# Mutating an antibody against an Lrp/AsnC family regulator

The surface covered by this antibody was a stretch of helix, the loop after it and the start of a strand, a patch mixing acidic side chains with tyrosines. It belonged to an Lrp/AsnC family transcriptional regulator from Paracoccaceae.

Target sequence: MTAVFVQFRCTPGKTYEVADAIYDREVVSELFSTSGEYDLIAKIYIPDGQDVGHYLSKALFDIPGIVRTLTTMTFKAF

Starting antibody Fv: VH: QVQLVQSGAEVKKPGASVKVSCKASGYTNDNRFMNWVRQAPGQGLEWMGDISLYDGDTQYDKKFQGRVTMTRDTSISTAYMELSRLRSDDTAVYYCARSFYGPYSGWSISVWGQGTTVTVSS VL: DIQMTQSPSFLSASVGDRVTITCRASQGIDRYVAWYQQKPEKAPKRLIYAASTLTSGVPSRFSGSGSGTEFTLTISSLQPEDFATYYCQQAYTRLTTFGQGTKLEIK

Here is the predicted structure of the unmutated complex.
Amino acid sequence: MTAVFVQFRCTPGKTYEVADAIYDREVVSELFSTSGEYDLIAKIYIPDGQDVGHYLSKALFDIPGIVRTLTTMTFKAF
Amino acid sequence: QVQLVQSGAEVKKPGASVKVSCKASGYTNDNRFMNWVRQAPGQGLEWMGDISLYDGDTQYDKKFQGRVTMTRDTSISTAYMELSRLRSDDTAVYYCARSFYGPYSGWSISVWGQGTTVTVSS
Amino acid sequence: DIQMTQSPSFLSASVGDRVTITCRASQGIDRYVAWYQQKPEKAPKRLIYAASTLTSGVPSRFSGSGSGTEFTLTISSLQPEDFATYYCQQAYTRLTTFGQGTKLEIK
Repeated sequence: MTAVFVQFRCTPGKTYEVADAIYDREVVSELFSTSGEYDLIAKIYIPDGQDVGHYLSKALFDIPGIVRTLTTMTFKAF
Repeated sequence: QVQLVQSGAEVKKPGASVKVSCKASGYTNDNRFMNWVRQAPGQGLEWMGDISLYDGDTQYDKKFQGRVTMTRDTSISTAYMELSRLRSDDTAVYYCARSFYGPYSGWSISVWGQGTTVTVSS
Repeated sequence: DIQMTQSPSFLSASVGDRVTITCRASQGIDRYVAWYQQKPEKAPKRLIYAASTLTSGVPSRFSGSGSGTEFTLTISSLQPEDFATYYCQQAYTRLTTFGQGTKLEIK
């Protein structure tokens, strides 16, 4: 499995609804609320052999209230 | 996708104990609760209790307090429910089911095991 | 403990009908209601949480509403696969409770 980080910008007032929906999908290992341009950050393990973009889109991006996302790929854990 | 797979059907005599296992497969997160819910033949759903998969903290419905013990083994992603001093009216299907606390969703239950039939008869 | 009372206990309806099932809580529980469908010899399946939010993959003919003490599940146009038993759940406290169920039968 490969770890990626996804940040979510949510519709104002919908952050908890979006967070619970993300958590309900059982694909995140950790989920936090954040300050700045994004409202949430998730650590997500991508199963081996999966296209990262397709996996994330299928698992998460149909959730109402997500305005935009930023996916940060990782290469090596220390 | 988390799947919950429970141990097989059990036949017990009154006064015995039963221990049902529930193994999570696929990617899992220990910041969840495993609920145990039973359903007697032709009856509704009856919540028995839950256990935190994170720290093992338990909460039991008063009806089962003193007869039920819920445990988990995080190293093998498995939760257990043991019910002692069985009676014929404990005959039911026993489900494990995952939940988490969410400020929007509360304690709703998202994923259910297939159920384990426990029959208590003389 | 918070009691959940469902009505009706049994409902007979035809394919294409609009059906409504109600659930009343013994105290205010805000939006913290979930609805489950159970077919014979199968585990329950969550349809709705937070009173009105559809679980991913659930058909849009299912909808929920309510807050406080009174909640409804509506099926806008009944399909053959919708004949099942339906349960509400108060999800307000960790010590959760279910309604007694509503069996929806084909007419």

Antibody residues are marked HC (heavy chain) or LC (light chain) and numbered sequentially along each chain; unmarked residues are the target's. A script made each variant from the best design so far, called the template. Every structure and every verdict on binding was computed, not measured.

## HC Arg98Gly

HC Arg98, at the base of CDR-H3, formed a salt bridge with target Glu26. Glycine here made for a much worse predicted binder. No reliable pose emerged, but losing the charge pair and loosening the loop were plausible causes.

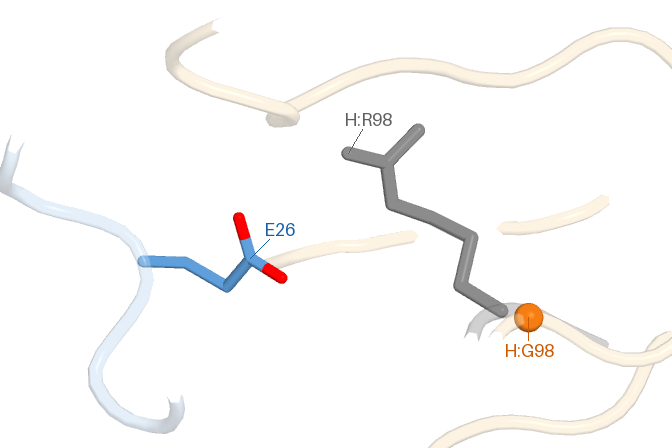
HC Arg98Gly near target Glu26, with the old side chain gray, the new residue orange and the target blue. Here and below, any dashes link polar atoms that lie close in one sampled model; the text goes by what most predictions agree on, which may be fewer bonds.

## HC Tyr27Lys and Asn29Tyr

In CDR-H1, HC Tyr27 rested against target Met1, Val27, Ser29 and Tyr45, while HC Asn29 hydrogen-bonded to the backbone of Val28 and Ser29. In silico, the pair of mutations lowered affinity sharply. The lysine only grazed Tyr45, the new tyrosine met Ser29 without those backbone bonds, and two neighboring hydrogen bonds to Tyr23 vanished. Either mutation could have been responsible.

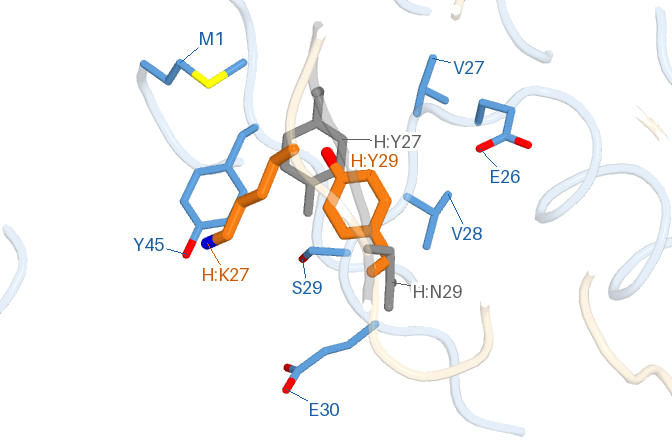
HC Tyr27Lys and Asn29Tyr with target Met1, Glu26 through Glu30, and Tyr45.

## HC Arg32Lys and Arg98Gln

Both arginines paired with Glu26, and HC Arg32 also lay against Tyr23 and hydrogen-bonded to it. For predicted binding, replacing them together was very harmful. The complex could not be modelled confidently. Lost charge at HC 98 was one suspect, given the glycine result.

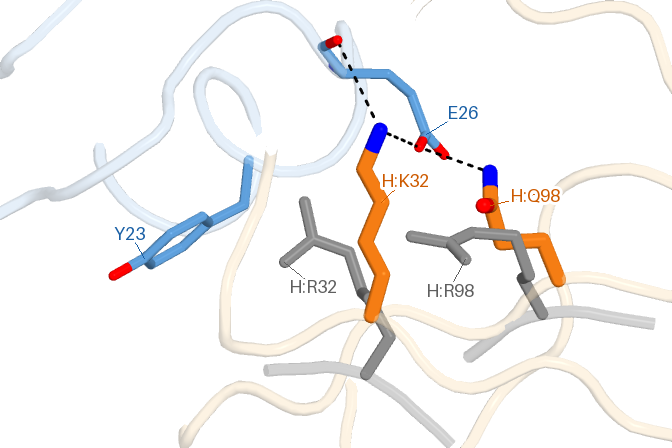
HC Arg32Lys and Arg98Gln with target Tyr23 and Glu26.

## HC Tyr104Asn and Ser105Arg

In CDR-H3, HC Tyr104 covered Tyr16, Glu17 and Asp20, and both it and HC Ser105 hydrogen-bonded to Asp20. Against the template, this variant lost heavily on computed affinity. Its placement was uncertain; shrinking the aromatic while enlarging the serine may have spoiled the fit around Asp20.

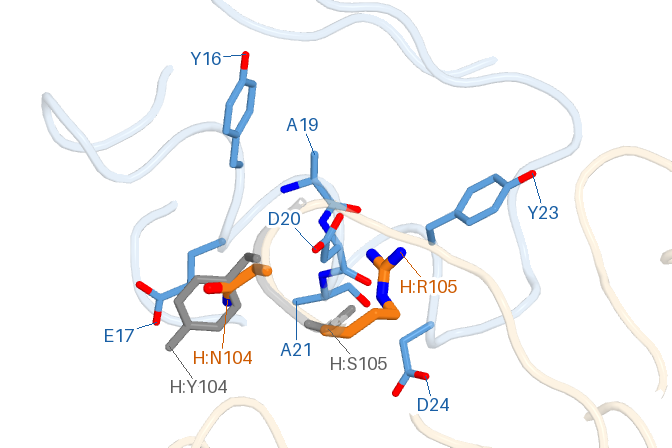
HC Tyr104Asn and Ser105Arg laid onto the template's pose, with target residues including Tyr16, Glu17 and Asp20.

## LC Tyr49Lys

The framework residue LC Tyr49 only brushed Ala21. Lysine made for a worse binder in the prediction. It gained a salt bridge to Asp24, but the heavy chain lost two hydrogen bonds to Tyr23 and some packing on Asp20. Since Asp24 already had a partner in LC Arg46, a second positive charge perhaps added little.

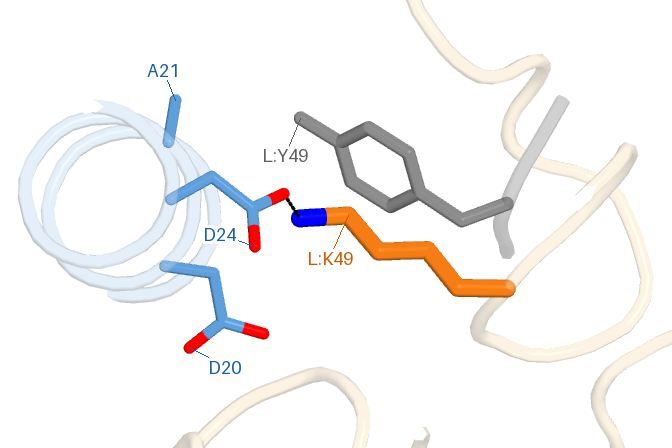
LC Tyr49Lys with target Asp20, Ala21 and Asp24.

## HC Arg32Val

HC Arg32 reached from CDR-H1 to both Tyr23 and Glu26. In silico, valine lowered affinity greatly, and no trustworthy pose remained. A short, uncharged side chain presumably could not span the two target residues.

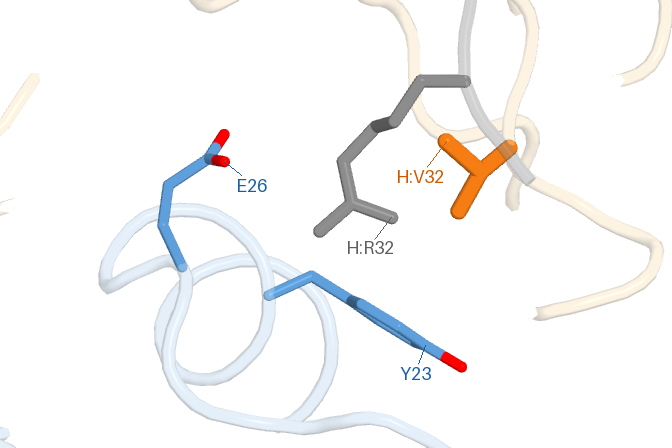
HC Arg32Val with target Tyr23 and Glu26.

## HC Val111Lys

HC Val111, at the end of CDR-H3, made glancing contact with Glu26. For predicted binding, lysine was inconsequential, and the template kept its valine. HC Arg32 and HC Arg98 gained packing against Glu26, but the lysine itself stayed peripheral and formed no salt bridge, possibly because the arginines already satisfied that charge.

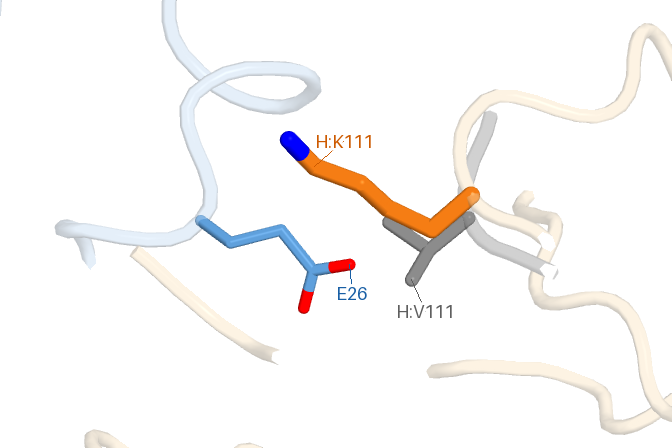
HC Val111Lys with target Glu26.

## HC Asn29Leu and Asn31Gly

These CDR-H1 asparagines made hydrogen bonds, HC Asn29 to the backbone of Val28 and Ser29 and HC Asn31 to Tyr23. The variant fell far behind the template on modelled affinity. Leucine offered only packing, glycine had no lasting contact, and HC Arg32 lost a bond to Tyr23. New contacts elsewhere with Glu26 and Val27 apparently could not replace the polar network.

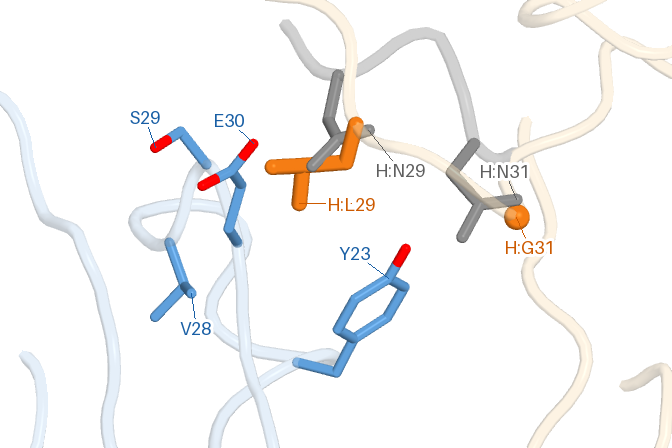
HC Asn29Leu and Asn31Gly with target Tyr23, Val28, Ser29 and Glu30.

## HC Pro103Ile

HC Pro103, in CDR-H3, sat against Tyr16. Isoleucine made for a better predicted binder and was carried into the template. It kept the Tyr16 contact and added a backbone hydrogen bond to Asp20. Proline has no backbone NH, so the likely benefit was a new donor for that carboxylate, with a nonpolar side chain still facing the tyrosine.

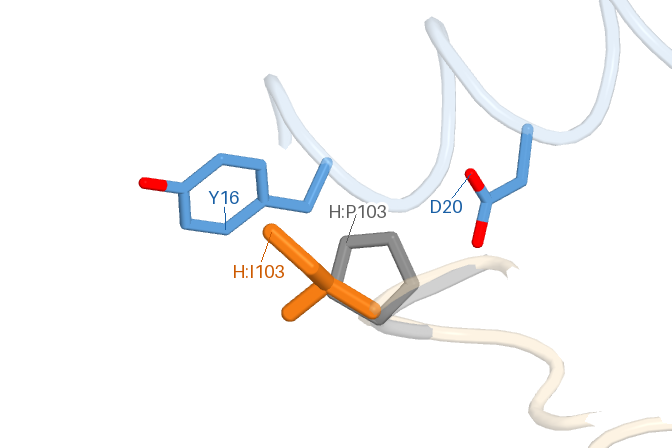
HC Pro103Ile with target Tyr16 and Asp20.

## HC Phe100Ser

HC Phe100, also in CDR-H3, lay across Asp20, Tyr23 and Asp24 on the helix. In silico, serine cut affinity severely. It scarcely reached Tyr23, and backbone bonds from HC Asn31 and HC Ile103 to the target disappeared. The ring probably both filled space and steadied its neighbors.

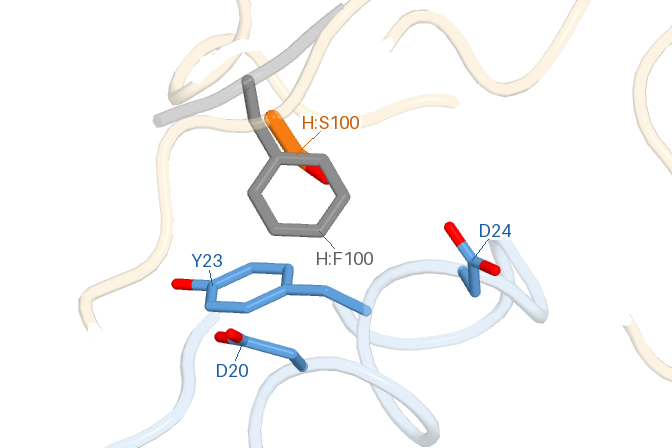
HC Phe100Ser with target Asp20, Tyr23 and Asp24.

## HC Asn29Leu

HC Asn29, which touched Ser29 and bonded to the backbone there and at Val28, was now mutated alone. The change was harmful to predicted binding. Leucine leaned on Glu26, Val28 and Ser29 without hydrogen bonding, and two nearby bonds to Tyr23 were again lost. Exposed target backbone seemed to prefer an amide to a hydrocarbon.

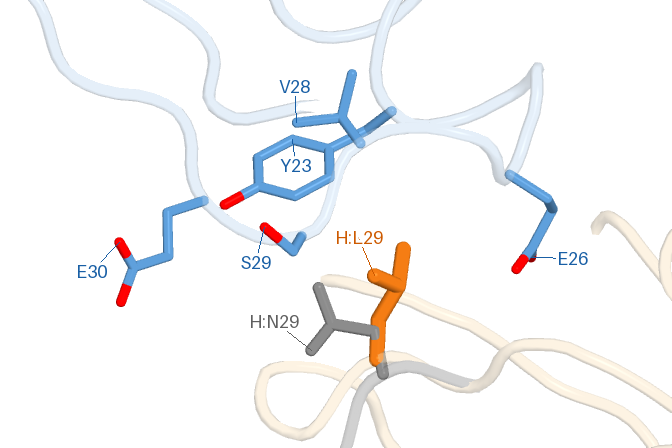
HC Asn29Leu with target Tyr23, Glu26 and Val28 through Glu30.

## HC Phe100Tyr and Tyr104Met

Both aromatics touched Asp20, with HC Phe100 extending to Tyr23 and Asp24 and HC Tyr104 to Tyr16 and Glu17. Against the template, the variant lost by a wide margin on predicted affinity. The new tyrosine hydrogen-bonded to Asp24 but left Asp20, while methionine preserved its predecessor's contacts. HC Ile103 came away from Tyr16, and HC Ser105 lost packing and a hydrogen bond at Asp20. The loop may have seated less well, though neither mutation could be singled out.

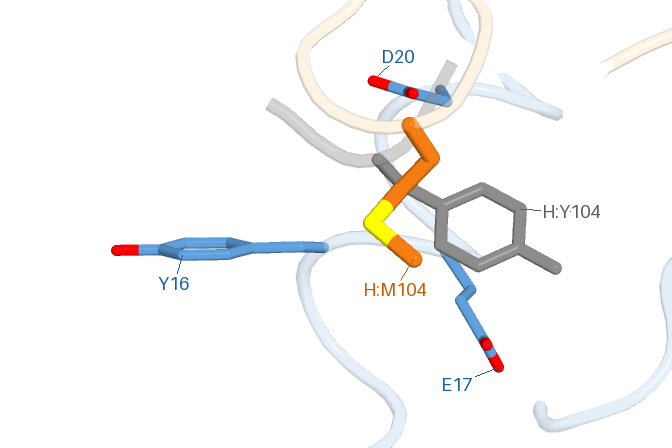
HC Tyr104Met with target Tyr16, Glu17 and Asp20.

## HC Tyr27Val and Arg32Lys

In this template HC Tyr27 contacted Met1, Ser29 and Tyr45, and HC Arg32 still engaged Tyr23 and Glu26. Together, the mutations made for a better modelled binder, and both joined the template.

The lysine kept the Glu26 salt bridge, the packing against Tyr23 and the bond to its backbone, though not the bond to its side chain. The valine had no consistent contact, and HC Asn29 lost its bond to Ser29. However, HC Thr28 now touched target Val27 and hydrogen-bonded to the backbone of Glu26 and Val28. A resettling of CDR-H1 may explain the gain, which belonged to the pair.

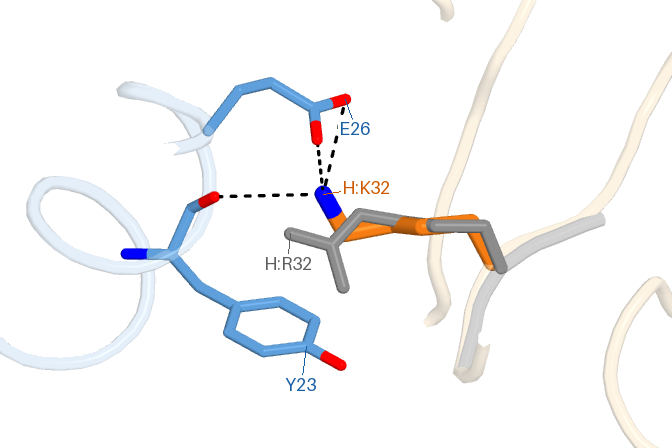
HC Arg32Lys with target Tyr23 and Glu26.

## HC Asn31Tyr and LC Tyr49Arg

HC Asn31 bonded to Tyr23 through both backbone and side chain, while LC Tyr49 skimmed Ala21. For computed binding, this combination was very harmful. With no dependable pose, contacts could not explain it, although earlier variants that altered either position had also fared worse.

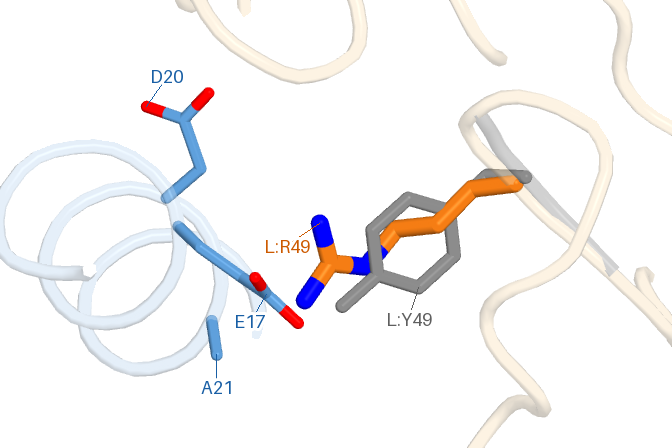
LC Tyr49Arg laid onto the template's pose, with target Glu17, Asp20 and Ala21.

## HC Phe100Arg and Tyr104Ala

Between them, these two rings covered the helix face from Tyr16 to Asp24. The variant trailed the template badly on predicted affinity and had no convincing pose. Adding a positive charge near acidic residues apparently did not make up for removing so much aromatic surface.

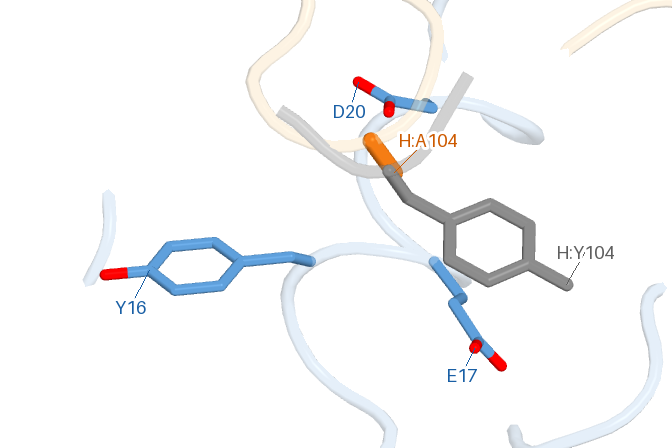
HC Tyr104Ala with target Tyr16, Glu17 and Asp20.

## HC Phe100His

Here only HC Phe100, nestled against Asp20, Tyr23 and Asp24, was changed. In silico, histidine lowered affinity. It hydrogen-bonded to both aspartates and still touched Asp20 and Tyr23, but packing against Asp24 was lost, as was the HC Ile103 backbone bond to Asp20. The larger, nonpolar ring seemed worth more than the added polar contacts.

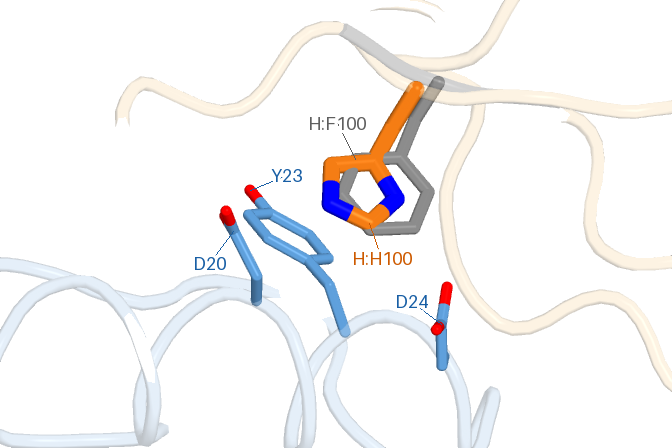
HC Phe100His with target Asp20, Tyr23 and Asp24.

## HC Thr28Ile

HC Thr28 rested on target Val27 and bonded to the backbone on either side. Isoleucine made for a far worse predicted binder. It held no stable contact, and HC Asn29 and HC Asn31 lost their hydrogen bonds to Tyr23, despite some new packing nearby. Because both side chains are beta-branched, the missing hydroxyl was the likeliest cause.

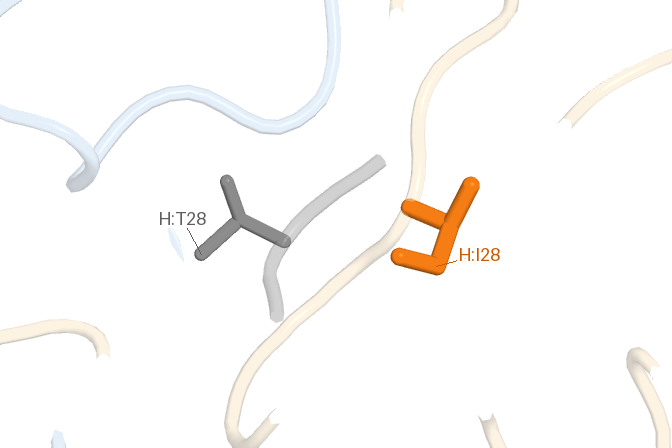
HC Thr28Ile, with the template laid onto the variant's pose and no target residue close enough to draw.

## The final design and what the target wanted

The best design carried HC Pro103Ile, HC Tyr27Val and HC Arg32Lys. It was predicted to bind better than the start, with moderate confidence in its interface.

Final sequence: VH: QVQLVQSGAEVKKPGASVKVSCKASGVTNDNKFMNWVRQAPGQGLEWMGDISLYDGDTQYDKKFQGRVTMTRDTSISTAYMELSRLRSDDTAVYYCARSFYGIYSGWSISVWGQGTTVTVSS VL: DIQMTQSPSFLSASVGDRVTITCRASQGIDRYVAWYQQKPEKAPKRLIYAASTLTSGVPSRFSGSGSGTEFTLTISSLQPEDFATYYCQQAYTRLTTFGQGTKLEIK

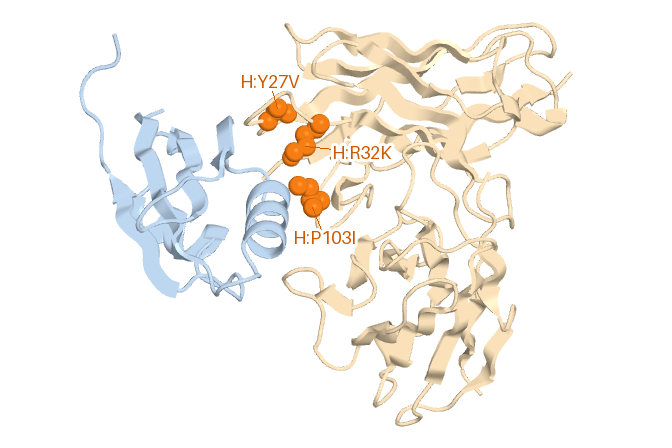
The final complex, with the target pale blue, the antibody pale orange and side chains that differ from the start as orange spheres.

Along the helix, the predictions favored aromatic packing combined with hydrogen bonds to Asp20. Phenylalanine suited HC 100 better than smaller, polar residues, and HC 103 did better with isoleucine, which supplied both a nonpolar side chain and a backbone NH. They also favored keeping HC Tyr104 and HC Ser105, though these were changed only in double mutants.

At Glu26, the predictions favored long, positively charged side chains at HC 32 and HC 98. Around Tyr23 and the backbone from Glu26 to Val28, they favored compact hydrogen-bonding residues: HC Thr28, HC Asn29 and, on less direct evidence, HC Asn31. HC 27 needed no aromatic ring, at least with lysine at HC 32.

The changes to avoid were those that stripped charge from the partners of Glu26, swapped the polar CDR-H1 contacts for hydrophobic ones, or removed the rings covering the helix. Although the patch was acidic, extra positive charge at LC 49 or HC 111 brought no predicted gain.